The target was the archaeal signal recognition particle 19 kDa protein.

Target sequence: MGHGDDMVIWLANIDAARSRSEGRKLAKGVSLKGPQLKELSKAAHNIGLQSQRESEKKYPKDRANTDAPLDGRITVTKKYSKSKTLKLLADEVRRLRKEKSDQ

Starting nanobody, numbered sequentially along the chain: QVQLVESGGGLVQAGDSLRLSCAASGRTSDIRRMAWFRQAPGKEREFVAAILLIISVAYYADSVRGRFTISKDNAKNTVNLRMNSLKSEDTAIYYCAASLSYRLNGLKPPEQYDYWGQGTQVTVSS

Computed backbone of the complex, before any changes:
Amino acid sequence: MGHGDDMVIWLANIDAARSRSEGRKLAKGVSLKGPQLKELSKAAHNIGLQSQRESEKKYPKDRANTDAPLDGRITVTKKYSKSKTLKLLADEVRRLRKEKSDQ
Amino acid sequence: QVQLVESGGGLVQAGDSLRLSCAASGRTSDIRRMAWFRQAPGKEREFVAAILLIISVAYYADSVRGRFTISKDNAKNTVNLRMNSLKSEDTAIYYCAASLSYRLNGLKPPEQYDYWGQGTQVTVSS
Repeated sequence: MGHGDDMVIWLANIDAARSRSEGRKLAKGVSLKGPQLKELSKAAHNIGLQSQRESEKKYPKDRANTDAPLDGRITVTKKYSKSKTLKLLADEVRRLRKEKSDQ
Repeated sequence: QVQLVESGGGLVQAGDSLRLSCAASGRTSDIRRMAWFRQAPGKEREFVAAILLIISVAYYADSVRGRFTISKDNAKNTVNLRMNSLKSEDTAIYYCAASLSYRLNGLKPPEQYDYWGQGTQVTVSS
């Protein structure tokens, strides 16, 4: 159950495949190709935020488009601005992806 | 392979200001956090301040909050500690530290940092 202090992060907000009009809120070069809710949740945990996944939520601008995917969202503890939170999440996901590939 | 070099230490009088710098070299693009610790004679190394580099958010020990400022500068691989209103109890060797991850265990334990400088002496006389 979220408090009034929770922040919503949509996959669309950090998806390099989306335009800004489609919901991206980070520059394309620092956004993620193919972001997944489970890696966002792990990244949130690693940067010290509590989170809850809502995988069956549709991004608001996609709701009129029946072909748009159900990308989902997480809610996280409100600790930084949304812009800073997105930067940290994306950077931590990139770090986790690099860690997996360094076998 | 990150090397850290502190500079800017010295002898000052109580009430003075001093600016420490920490220059990082090597594989600096992987650094996520930088911090200052200090160690007075006969005491354990204690946390002073830390900064999350990508978002420039700073954290401070209670004993220095409001007097010290940690920041990164436009030289990219340098983190500074501006120390205002210095007190005799600020006398210590100041160490720069760096971590390659954000880590859940917080910012204060020294074991959360992967690389350390050699330290720079700050002496505050009354």

The structures here were all modelled, and every effect on binding should be read as a prediction rather than a measurement.

With Y102R in CDR3, the first design likely ranked far below its parent, the starting nanobody. Tyr102 had rested against the target's Ile47, Leu88 and Glu92 and formed a hydrogen bond with Asp91. With arginine there, the nanobody could not be placed reliably on the target. The nearby acids might seem to invite a positive charge, but a flexible, charged side chain was probably a poor replacement for a ring lying on hydrophobic residues.

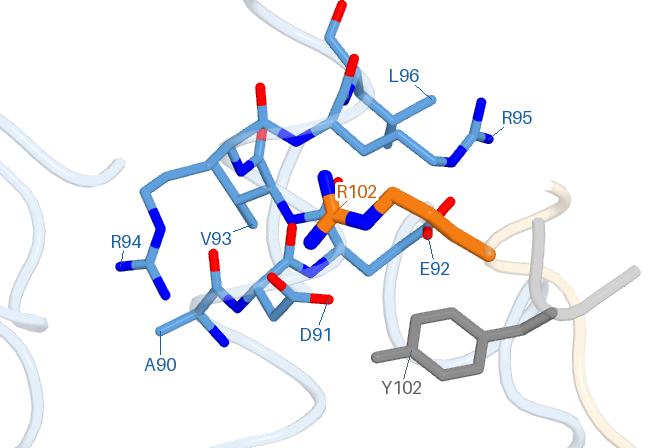
Y102R overlaid on the parent's pose near target Asp91, Glu92 and Arg95, with the old side chain in gray, the new one in orange and target residues in blue. Throughout, dashed lines are the polar contacts of just the one model drawn; the discussion ignores those that don't recur across predictions.

Predicted binding after D30H, in CDR1, was on par with that of the parent. Asp30 had formed a salt bridge with the target's Lys98, whereas histidine made no persistent contact. The ion pair was apparently worth little, as is common where water competes for both charges. The parent was retained.

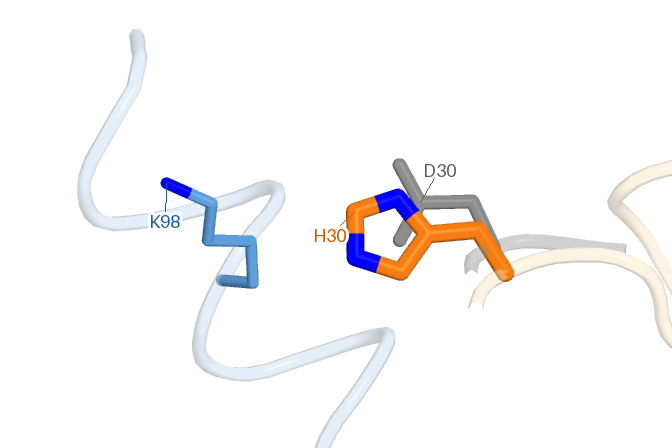
D30H beside target Lys98.

R32E in CDR1, Y59L in CDR2 and L104S in CDR3 were together predicted to reduce affinity sharply, and no dependable complex emerged. In the parent, Arg32 had paired with the target's Asp91 and leaned on Arg95, Tyr59 had hydrogen-bonded to Tyr80, and Leu104 had lain against His45 and Asn46. Putting an acid opposite Asp91 was a plausible source of trouble, but this design could not separate the three substitutions.

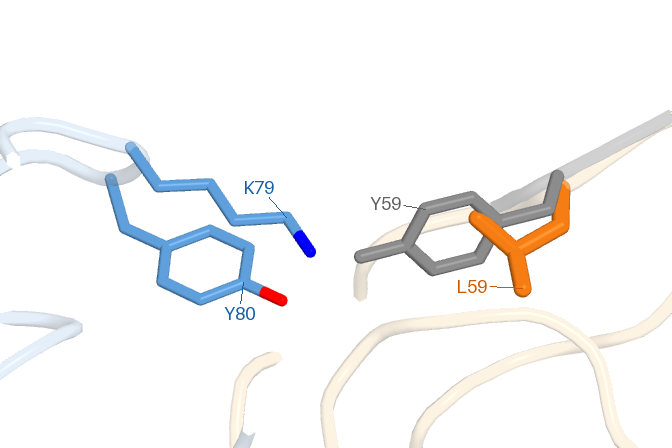
Y59L overlaid on the parent's pose near target Lys79 and Tyr80.

With V57P in CDR2, the nanobody likely ranked far below the parent. Val57 had sat against the target's loop residue Tyr80 and helical Lys84, and the proline design had no well-defined binding position. Proline restricts the backbone and removes an amide hydrogen, so it may have distorted this stretch of CDR2.

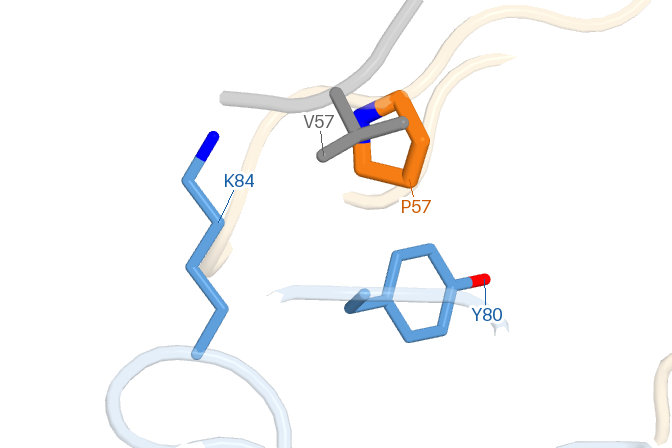
V57P with target Tyr80 and Lys84.

Binding after S101R, in CDR3, was computed to be better than the parent's. Ser101 had touched the target's Arg95, and arginine kept that contact while bringing two positive charges close together. Guanidinium groups can stack despite their like charge, and the longer side chain may have offered more surface, though the contacts did not clearly explain the gain. This design became the parent.

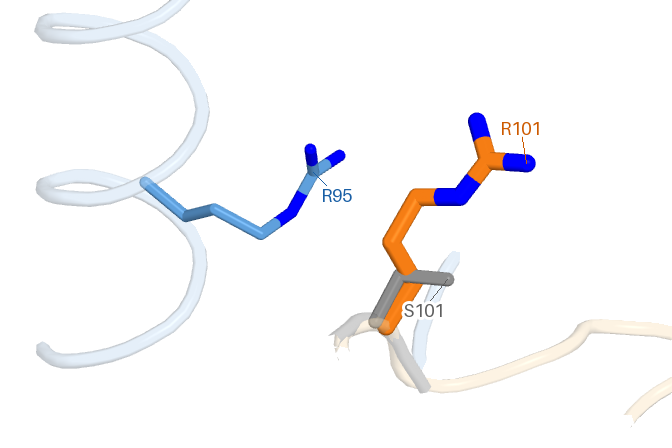
S101R next to target Arg95.

V57E, in CDR2, was predicted to enhance affinity over the new parent. Glutamate preserved valine's contact with the target's Tyr80 and turned the simple contact with Lys84 into a salt bridge. It probably suited the spot because its methylenes could lie against the ring while its carboxylate met the lysine. The nanobody's Arg27 also came near the like-charged target Lys98, evidently without cancelling the benefit. V57E was carried forward.

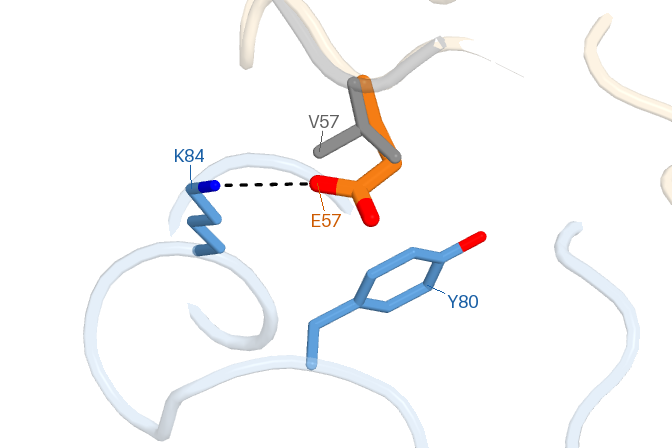
V57E with target Tyr80 and Lys84.

With E57F and Y59W in CDR2 and L100V in CDR3, the design likely ranked below the parent. Phe57 still met the target's Tyr80 but could not form the salt bridge to Lys84. Trp59 gave up the hydrogen bond to Tyr80 and only grazed that residue and Lys79, while Val100, like the leucine before it, just reached Arg95. The nanobody's Ile55 also lost contact with target Lys87. Losing the ion pair fitted the decline, although no substitution could be singled out.

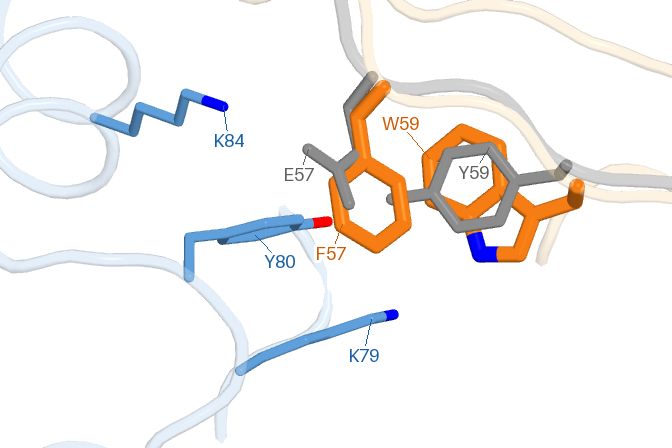
E57F and Y59W near target Lys79, Tyr80 and Lys84.

Modelled binding after R32S, in CDR1, was far worse than the parent's, with no convincing placement on the target. Serine is too short and lacks the charge to reproduce Arg32's salt bridge to target Asp91, and it offers little surface to Arg95. Because this substitution came alone, it pointed to Arg32 as an anchor, and suggested that R32E could have been enough to account for the earlier loss.

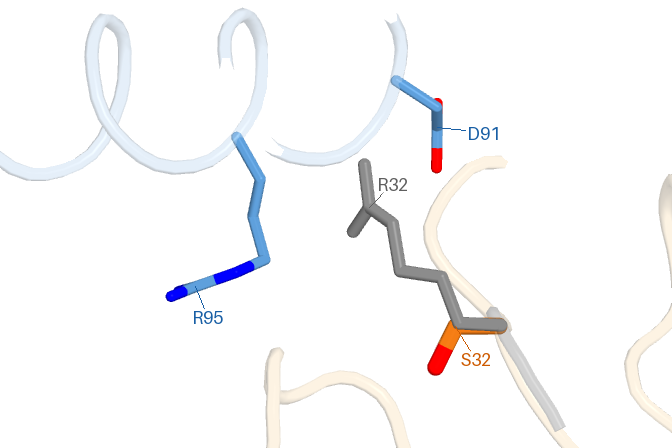
R32S overlaid on the parent's pose near target Asp91 and Arg95.

L52F and I55P in CDR2, combined with Y102L in CDR3, were predicted to reduce affinity greatly, and the binding mode became uncertain. Leu52 had only brushed the target's Tyr80, but Ile55 had nestled among Tyr80, Lys84, Lys87 and Leu88. Proline there might have reshaped the loop, while leucine at 102 offered neither a ring nor a polar group for target Asp91. With both central positions altered at once, their shares of the damage were unknown.

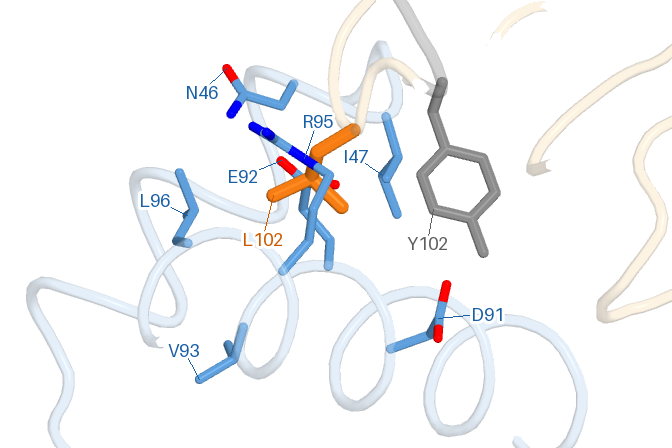
Y102L overlaid on the parent's pose near target Ile47, Asp91 and Glu92.

With R101H in CDR3, the design likely ranked alongside the parent. In this comparison Arg101 lay against the target's Arg95 and also formed a salt bridge with Glu99. Histidine lost that bridge, but it avoided the close like charges and both touched and hydrogen-bonded to Arg95. Since arginine had outperformed serine and histidine matched it, a larger side chain with a flat, polar end may have mattered more than charge. Arg101 stayed.

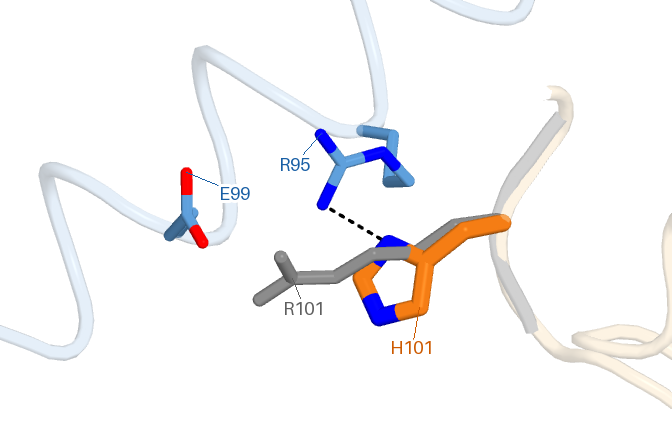
R101H with target Arg95 and Glu99.

Binding after L52I, in CDR2, was expected to be better than the parent's. Leucine had made glancing contact with the target's Tyr80, and isoleucine lightly touched Leu88 as well. So small a difference hardly explained the result, though branching nearer the backbone may have improved the fit or steadied the loop. This design became the parent.

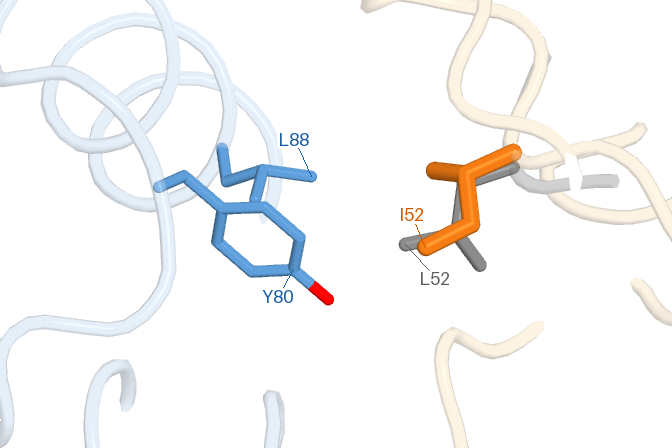
L52I near target Tyr80 and Leu88.

I54L and Y59L in CDR2, together with D114Q in CDR3, were predicted to enhance affinity. Ile54 had touched only the target's Asp91, whereas Leu54 spread along the helix over Lys87, Leu88 and Asp91. Leu59 gave up the hydrogen bond to Tyr80 and made no lasting contact, and position 114 stayed off the target before and after. Elsewhere in CDR3, Arg103 gained contact with target Gly48, and Asn105 formed a hydrogen bond with His45.

The wider reach of Leu54 was the most obvious explanation, but it was never tested alone. The design did show that Tyr59's hydrogen bond could be spared in this setting. All three substitutions were carried forward.

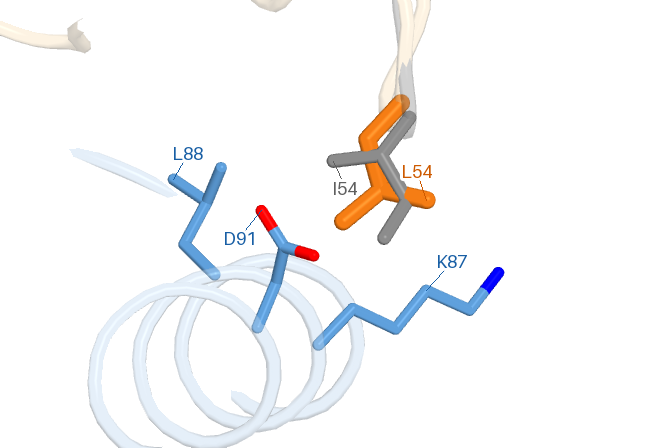
I54L with target Lys87, Leu88 and Asp91.

With R32Q in CDR1 and Y102H and R103E in CDR3, the nanobody likely ranked far below the parent. Gln32 lost the salt bridge and merely skimmed the target's Asp91. His102 lost the hydrogen bond to Asp91 and the contact with Leu88, keeping only faint contacts with Ile47, Asp91 and Glu92. Arg103 had hydrogen-bonded to the backbone of target His45 and, through its own backbone, to that of Asn46, besides resting on Gly48, but Glu103 only brushed Asn46 and Ile47.

The effects spread along CDR3. Arg101 left target Arg95 and Asn105 lost its bond to His45, while Leu104 settled against Ile47 and Tyr80. The loop seemed to have shifted, and losing the polar links to Asp91 was a likely, though unisolated, cause of the decline.

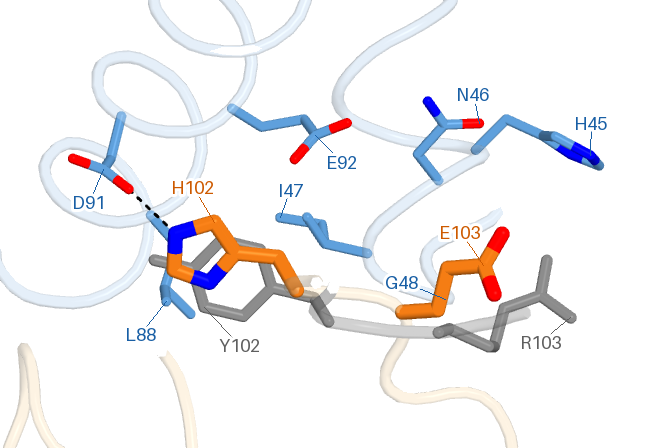
Y102H and R103E near target His45, Asn46, Ile47, Gly48, Leu88, Asp91 and Glu92.

Predicted binding after Y102F, in CDR3, was worse than the parent's. This removed only a hydroxyl. The ring still lay on the target's Ile47 and Leu88, but the hydrogen bond to Asp91 and the contacts with Asp91 and Glu92 disappeared. Nearby, the nanobody's Arg32 moved off Arg95 and closer against Asp91, Arg103 left Gly48, and Asn105 lost its bond to His45. Leu104 gained a backbone hydrogen bond with target Ile47 and contact with Lys79, which did not compensate. The smaller penalty than with arginine suggested that the ring supported the binding mode and the hydroxyl secured it.

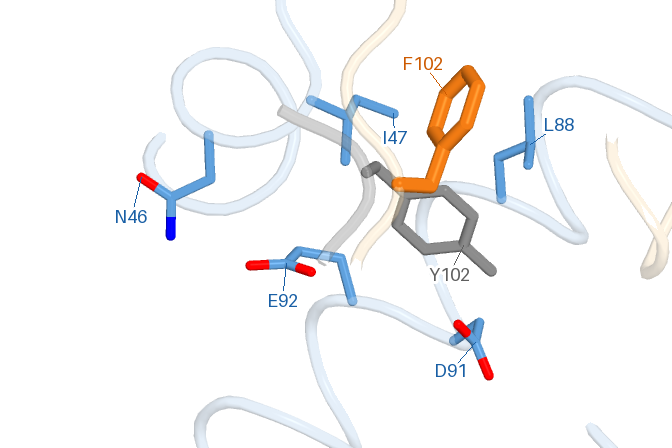
Y102F with target Ile47, Leu88, Asp91 and Glu92.

R32A in CDR1, I52L in CDR2 and Y102W in CDR3 were predicted to reduce affinity severely, leaving no trustworthy model of the complex. Alanine could not pair with the target's Asp91, leucine undid the earlier favorable change near Tyr80 and Leu88, and tryptophan put a bulkier ring without a hydroxyl where tyrosine had fitted. Given the result with serine, losing Arg32 might have sufficed, so the design said little about tryptophan itself.

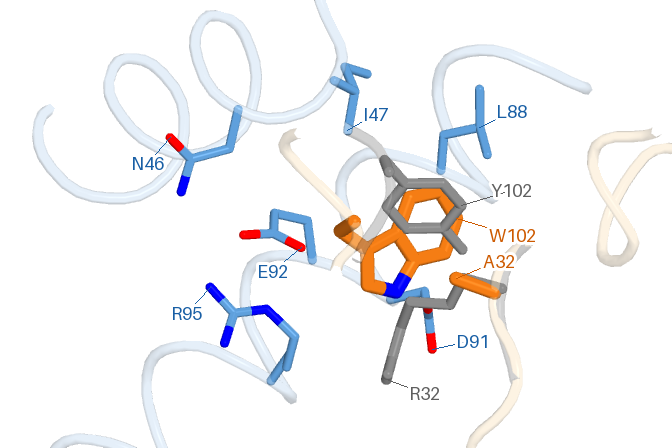
Y102W and R32A overlaid on the parent's pose near target Ile47, Leu88, Asp91, Glu92 and Arg95.

With R103I in CDR3, the design likely ranked alongside the parent. Isoleucine lost arginine's hydrogen bonds to the backbone of target His45 and Asn46 and its contact with Gly48, and only lightly touched Asn46 and Ile47. The nanobody's Asn105 also lost its bond to His45, and Tyr102 its contact with Glu92. In exchange, Leu104 lay against target Ile47 and made a backbone hydrogen bond with it, and Glu57 drew closer against Lys84. This edge of the interface apparently allowed more than one arrangement of similar worth. The parent was kept.

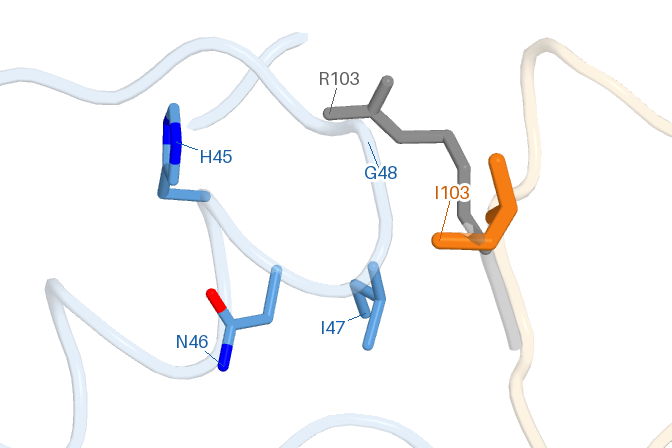
R103I near target His45, Asn46, Ile47 and Gly48.

Binding after L54I and I55Y in CDR2 and Y102S in CDR3 was computed to be far worse than the parent's, and the nanobody found no reliable position. Position 54 reverted to the residue that had covered less of the helix. Tyrosine at 55 may have crowded the space among the target's Tyr80, Lys84, Lys87 and Leu88, and serine at 102 had a hydroxyl but no ring to cover Ile47 and Leu88. Any of these could have contributed.

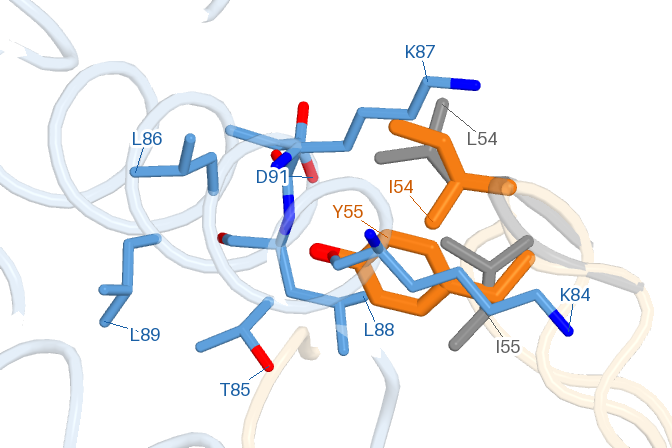
I55Y and L54I overlaid on the parent's pose near target Lys84, Lys87, Leu88 and Asp91.

The best design overall therefore carried L52I, I54L, V57E, Y59L, S101R and D114Q. It was predicted to bind far better than the starting nanobody, and its interface was modelled with confidence.

Final sequence: QVQLVESGGGLVQAGDSLRLSCAASGRTSDIRRMAWFRQAPGKEREFVAAIILLISEALYADSVRGRFTISKDNAKNTVNLRMNSLKSEDTAIYYCAASLRYRLNGLKPPEQYQYWGQGTQVTVSS

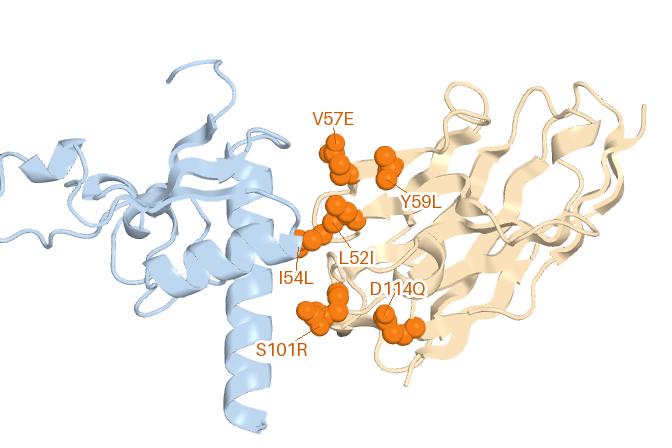
The final complex, with the target in pale blue, the nanobody in pale orange and side chains that differ from the start as orange spheres.

The predictions favored a binder that covered the target's helical face from Lys84 to Arg95 and held Asp91 with both a charge and a hydrogen bond. In this nanobody, that meant arginine at 32 and tyrosine at 102, whose ring also covered target Ile47 and Leu88. They favored an acid at 57 to pair with Lys84, isoleucine at 52, and arginine or histidine at 101 against Arg95. Leucine at 54 and isoleucine at 55 supplied aliphatic contact around Lys87 and Leu88, though neither position was varied alone. Positions 30, 59 and 103 appeared more forgiving. The changes to avoid were losing the positive charge at 32, giving up the ring or the hydroxyl at 102, and placing proline in the contacting stretch of CDR2, most clearly at 57.